Engineer: How does a small helical binder grip a site made largely of loops, where hydrophobic side chains lie among charges and exposed backbone? The target is a Brevibacillus thioredoxin-dependent peroxiredoxin.

Target sequence: MLTVGTKAPLFAAESTKGRIDLQTFIGKKKIVLIFYPGDDTPVCTKQLCAIRDRYSDLEAADAVVIGINPADLTSHRAFSGKFGYDFPLIADGDHAIRKAYGVGKVLGFLFQQRIVYIIDKHGMIAYARKGNPAVTELLQVVNNIP

Starting minibinder: PSFEEVMEMLKKDAKELMKQDLTKEEMRRRLDEIYERYKPYLKSQEEVQEFKKELRDIFELQQ

Analyst: Every structure and effect on binding here is a computed estimate, presumably reasonable but not measured. Replaced residues are the binder's, and the residues they touch are the target's. Each variant is compared with the parent, the best design so far.

Engineer: L61, in helix 3, rests against target P37, V106, F111 and Q113, with a backbone hydrogen bond to R114. Is L61->W likely to reinforce the interaction?

Analyst: No, it is predicted to undermine it severely. No reliable bound arrangement emerges, perhaps because tryptophan is too bulky there.

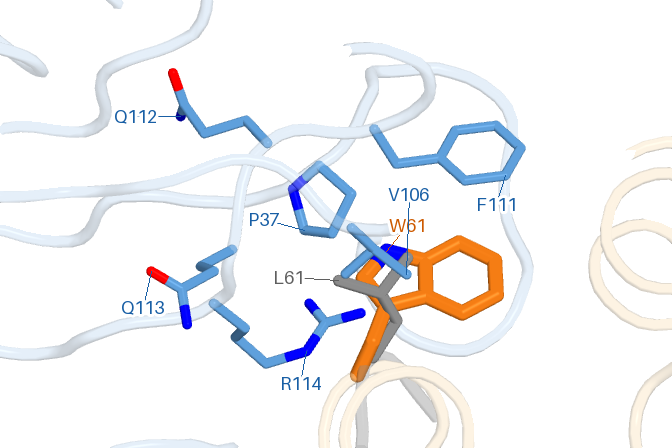
L61->W near target P37, V106, F111 and Q113, with the old side chain gray, the new one orange and target residues blue. Here and below, any dashes link polar atoms that lie close in one sampled model; the text follows the consensus of the predictions, so the two can differ.

Engineer: Q49, in helix 3, has no lasting target contact. Would Q49->E make the complex more or less stable?

Analyst: About equally stable, by prediction. Glutamate finds no steady partner either, which probably explains why its charge matters little.

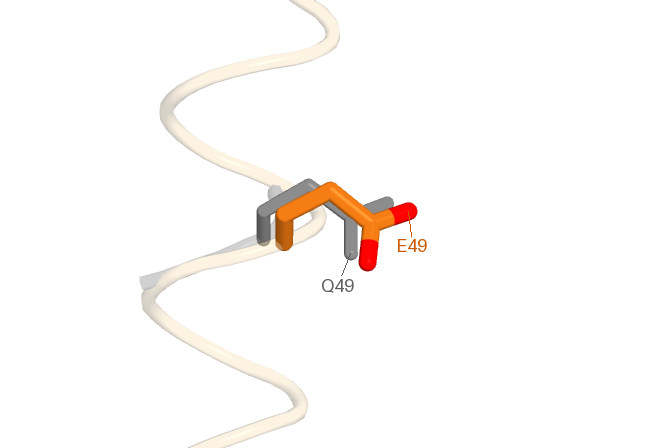
Q49->E, with no target residue close enough to draw.

Engineer: I58, in helix 3, leans on target L107. True or false: the I58->F variant and the parent bind about equally?

Analyst: False; the variant is predicted to bind better and becomes the parent. F58 meets target F111 instead, and binder M18 gains contact with T41. Pairing two aromatic rings plausibly improves the fit.

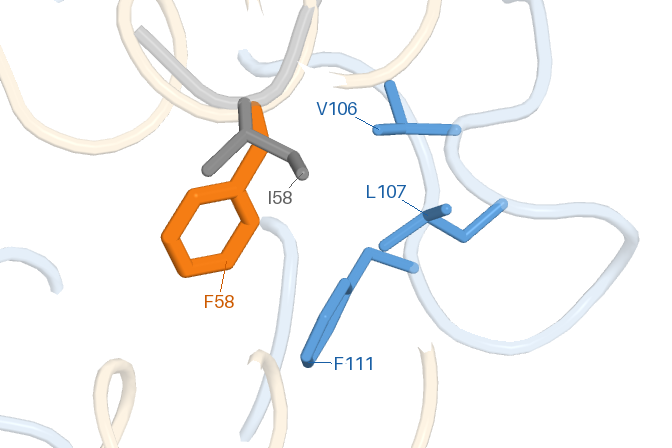
I58->F beside target V106, L107 and F111.

Engineer: K19, in helix 1, grazes target P42. Should I expect K19->F to change binding?

Analyst: Expect it to stay intact. The ring lies against target D40 and T41, but these polar neighbors may offer it little. Lysine stays.

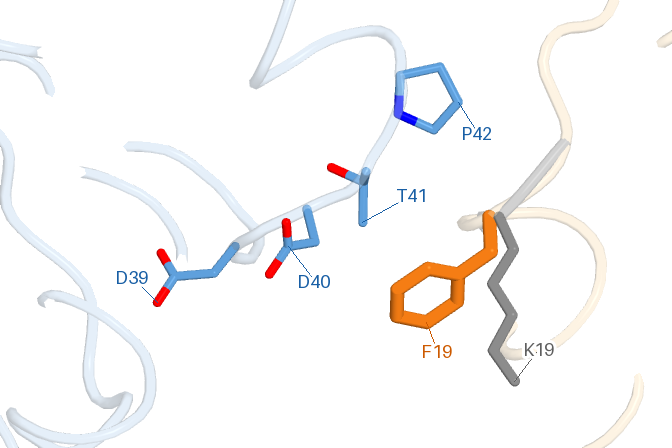
K19->F near target D40, T41 and P42.

Engineer: Should I prioritize L61->I, where leucine sits among target P37, V106, F111 and Q113?

Analyst: Yes, predicted binding rises, and I61 joins F58 in the parent. Isoleucine keeps those contacts and the backbone bond to R114, while binder F58 now also reaches L107. Branching nearer the backbone may fit the same hydrophobic volume more snugly.

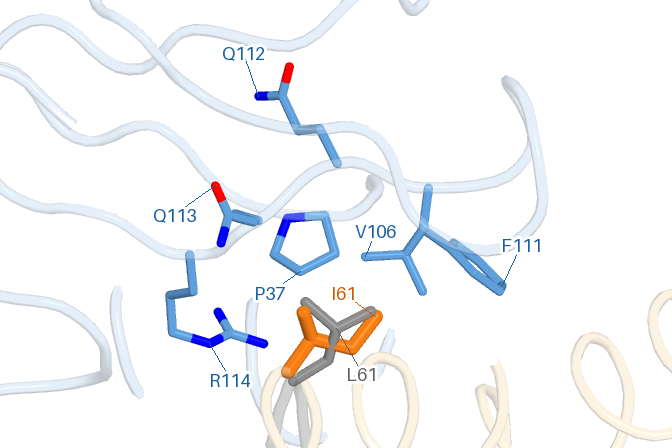
L61->I among target P37, V106, F111 and Q113.

Engineer: K15, in helix 1, lies against target L110. Is K15->L likely to strengthen the interaction?

Analyst: No, it is predicted to stay much the same. Leucine touches both L110 and F111, but binder F58 loses L107, so gain and loss may cancel.

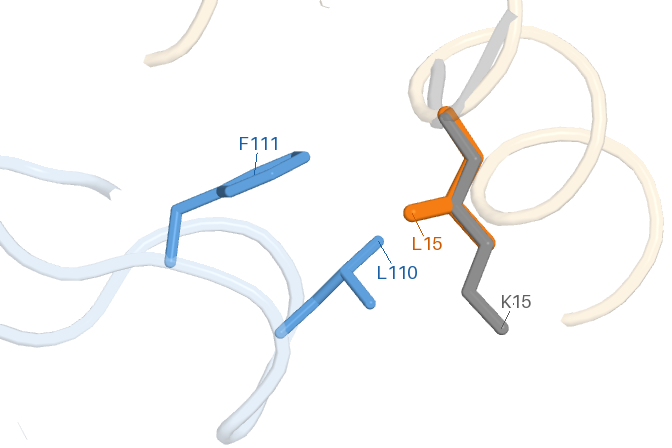
K15->L beside target L110 and F111.

Engineer: I61 contacts target P37, V106, F111 and Q113. With I61->W, would the complex be more or less stable?

Analyst: Far less stable, as modelled. Tryptophan retains V106, Q113 and a backbone bond to R114, but trades P37 and F111 for I115 and K130. Elsewhere, binder M18 loses T41 and binder D57 loses V106. New contacts, including a salt bridge from binder E60 to K130, do not compensate. The large ring probably forces a poorer seating.

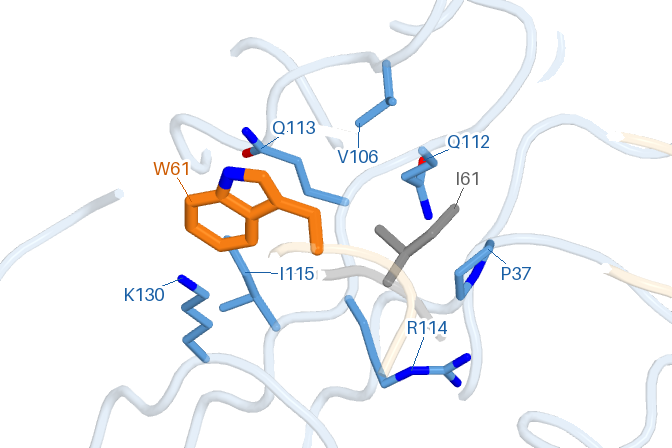
I61->W near target P37, V106, Q113, I115 and K130.

Engineer: Q62, near the end of helix 3, just brushes target V43. The Q62->K variant binds about as well as the parent: true or false?

Analyst: False; it is predicted to bind worse. Lysine brushes V43 too, so the contacts do not explain the drop.

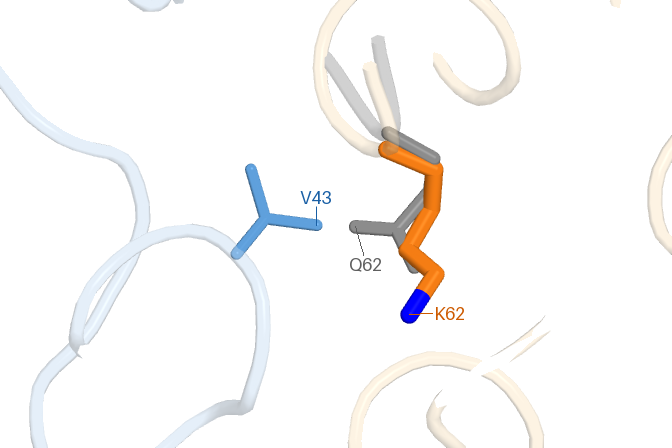
Q62->K beside target V43.

Engineer: Would Q62->R, at that same light contact with V43, leave binding intact or change it?

Analyst: Change it for the worse, the prediction says, again with no difference in contacts. Both replacements add positive charge, which may be unwelcome here.

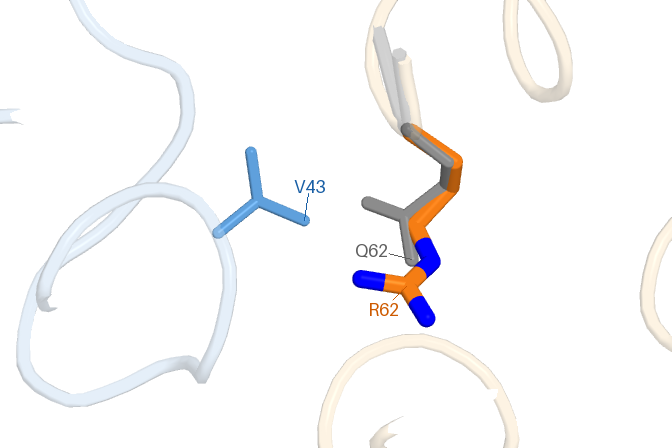
Q62->R beside target V43.

Engineer: M18, in helix 1, nestles against target P37, T41 and F111. Does M18->E deserve priority?

Analyst: No, computed binding falls sharply. Glutamate still touches T41 and F111 and even hydrogen-bonds to T41, though it loses P37. One hydrogen bond probably cannot repay the cost of drawing a charge out of water into a largely nonpolar patch.

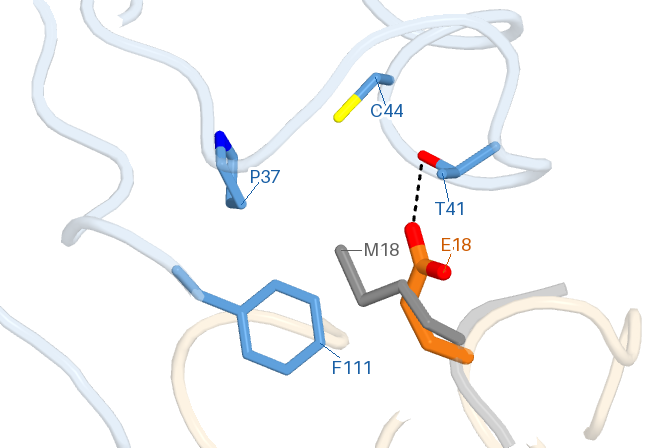
M18->E among target P37, T41, C44 and F111.

Engineer: F58 spans target L107 and F111. Is the interaction likely to be reinforced by F58->M?

Analyst: No, it is expected to weaken. Methionine touches V106 and L107 but misses F111, and binder M18 loses P37 and T41. A flexible chain may brace this region less well than a ring.

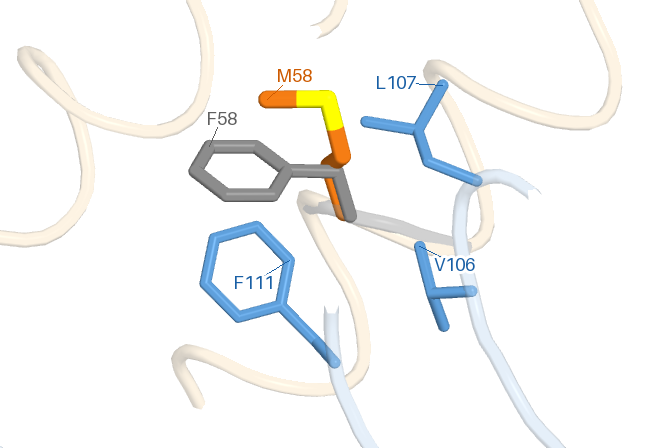
F58->M beside target V106, L107 and F111.

Engineer: E54, in helix 3, rests on target L107 and hydrogen-bonds to its backbone. Would E54->I raise or lower the complex's stability?

Analyst: Lower it, by prediction. Isoleucine still touches L107, but its side chain cannot form the hydrogen bond, and binder F58 loses L107 as well. That bond likely helps position the target loop.

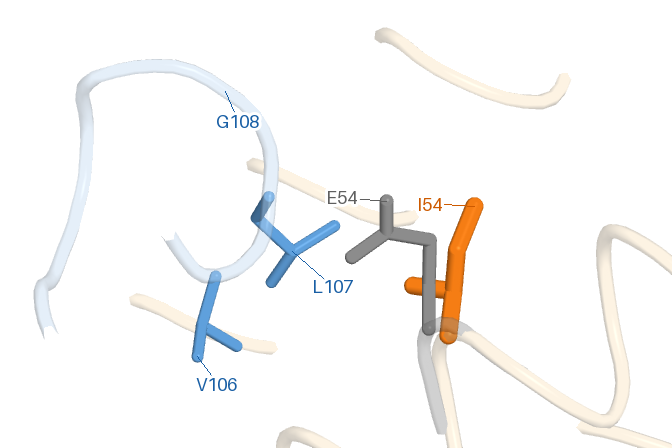
E54->I near target V106, L107 and G108.

Engineer: K15 leans on target L110. Suppose I claim that the K15->R variant and the parent bind about equally?

Analyst: True, as computed. Arginine only skims L110 and F111, suggesting that close packing at this position contributes little.

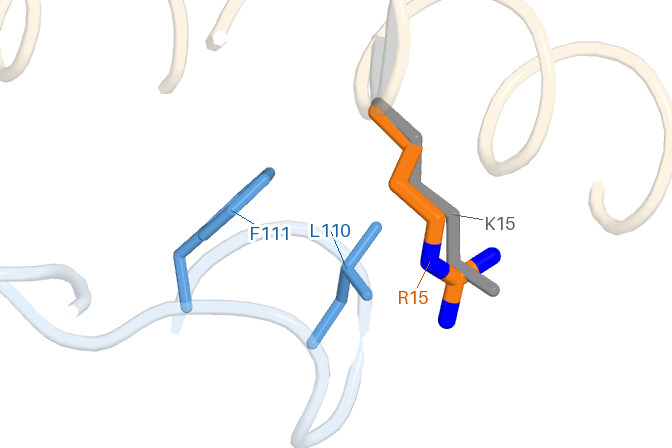
K15->R beside target L110 and F111.

Engineer: Q20, in a binder loop, scarcely reaches target P42. Should I expect Q20->M to alter binding?

Analyst: Predicted binding stays intact. Methionine hardly reaches P42 either, so it probably buries little extra surface. Binder F58 loses L107 without evident cost.

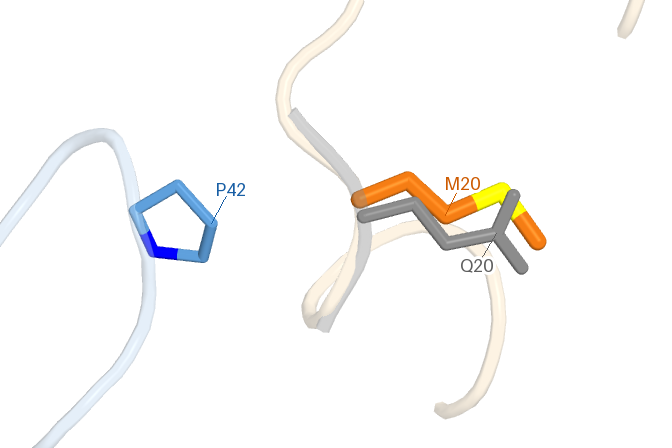
Q20->M near target P42.

Engineer: Should I prioritize I61->G, where isoleucine lies between target P37, V106, F111 and Q113?

Analyst: No, predicted binding drops steeply, and the binder has no dependable placement on the target. Glycine presumably leaves that hydrophobic space empty and may also loosen the helix.

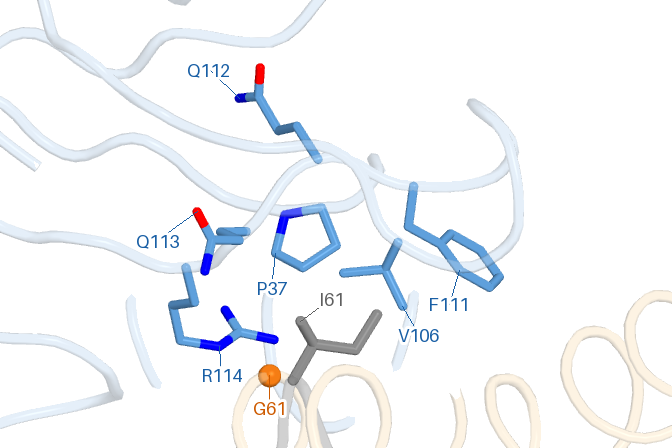
I61->G among target P37, V106, F111 and Q113.

Engineer: Is F58->L likely to strengthen the interaction, given the ring's contacts with target L107 and F111?

Analyst: No, it is predicted to weaken it. Leucine touches V106, L107 and F111, yet binder M18 loses T41. Merely reaching F111 seems insufficient; the ring's size and flat shape probably matter.

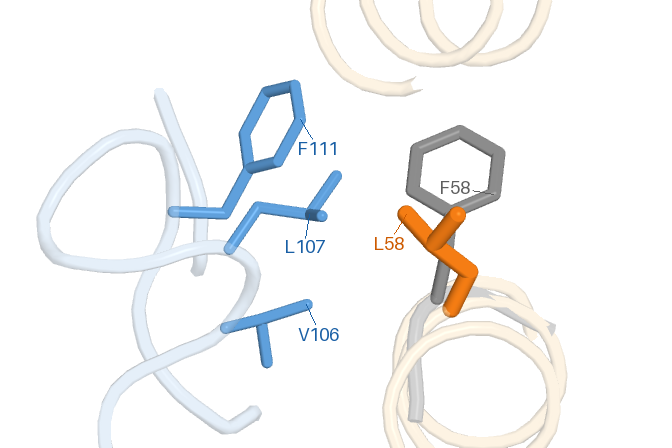
F58->L beside target V106, L107 and F111.

Engineer: M18 touches target P37, T41 and F111. If M18->V went in, would the complex be more or less stable?

Analyst: About equally stable in the prediction, so methionine stays. Valine keeps T41 and F111 and gives up P37. Glutamate loses P37 too, which points to charge as the likely source of its penalty.

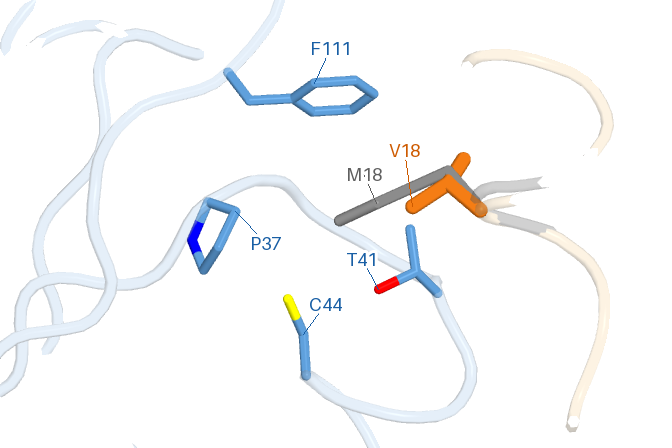
M18->V among target P37, T41, C44 and F111.

Engineer: Which design comes out best overall?

Analyst: The one carrying I58->F and L61->I. It is predicted to bind far better than the start, with moderate confidence in its modelled interface.

Final sequence: PSFEEVMEMLKKDAKELMKQDLTKEEMRRRLDEIYERYKPYLKSQEEVQEFKKELRDFFEIQQ

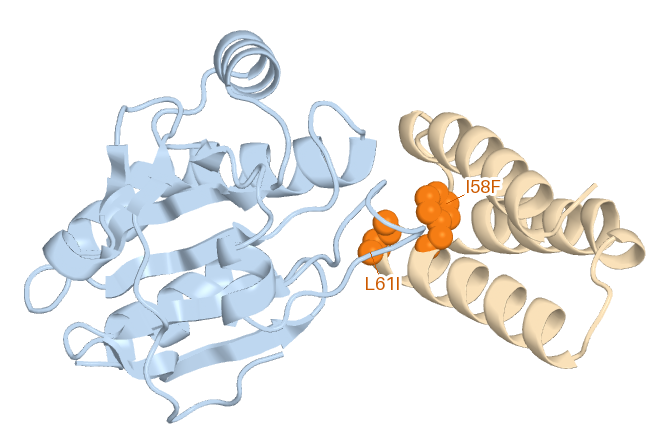
The final complex, target pale blue and binder pale orange, with the side chains from I58->F and L61->I as orange spheres.

Engineer: What does this target want from a binder?

Analyst: The predictions favor a well-fitted hydrophobic cluster around target F111. Binder position 61 wants a medium aliphatic side chain, isoleucine over leucine, against P37, V106, F111 and Q113. Position 58 prefers phenylalanine against L107 and F111. Position 18 suits a nonpolar residue, methionine or valine, beside T41 and F111.

Around that cluster, they favor keeping binder E54 for its hydrogen bond to the L107 backbone. Binder L10, K11 and D57 also touch that target loop, and binder D21 forms a salt bridge with K46, though no variant tests these. The replacements at binder positions 15, 19, 20 and 49 make little predicted difference, even when they add contacts.

The predictions argue against tryptophan or glycine at 61 and glutamate at 18 most strongly, and also against losing the ring at 58, losing the hydrogen bond at 54 or adding positive charge at 62.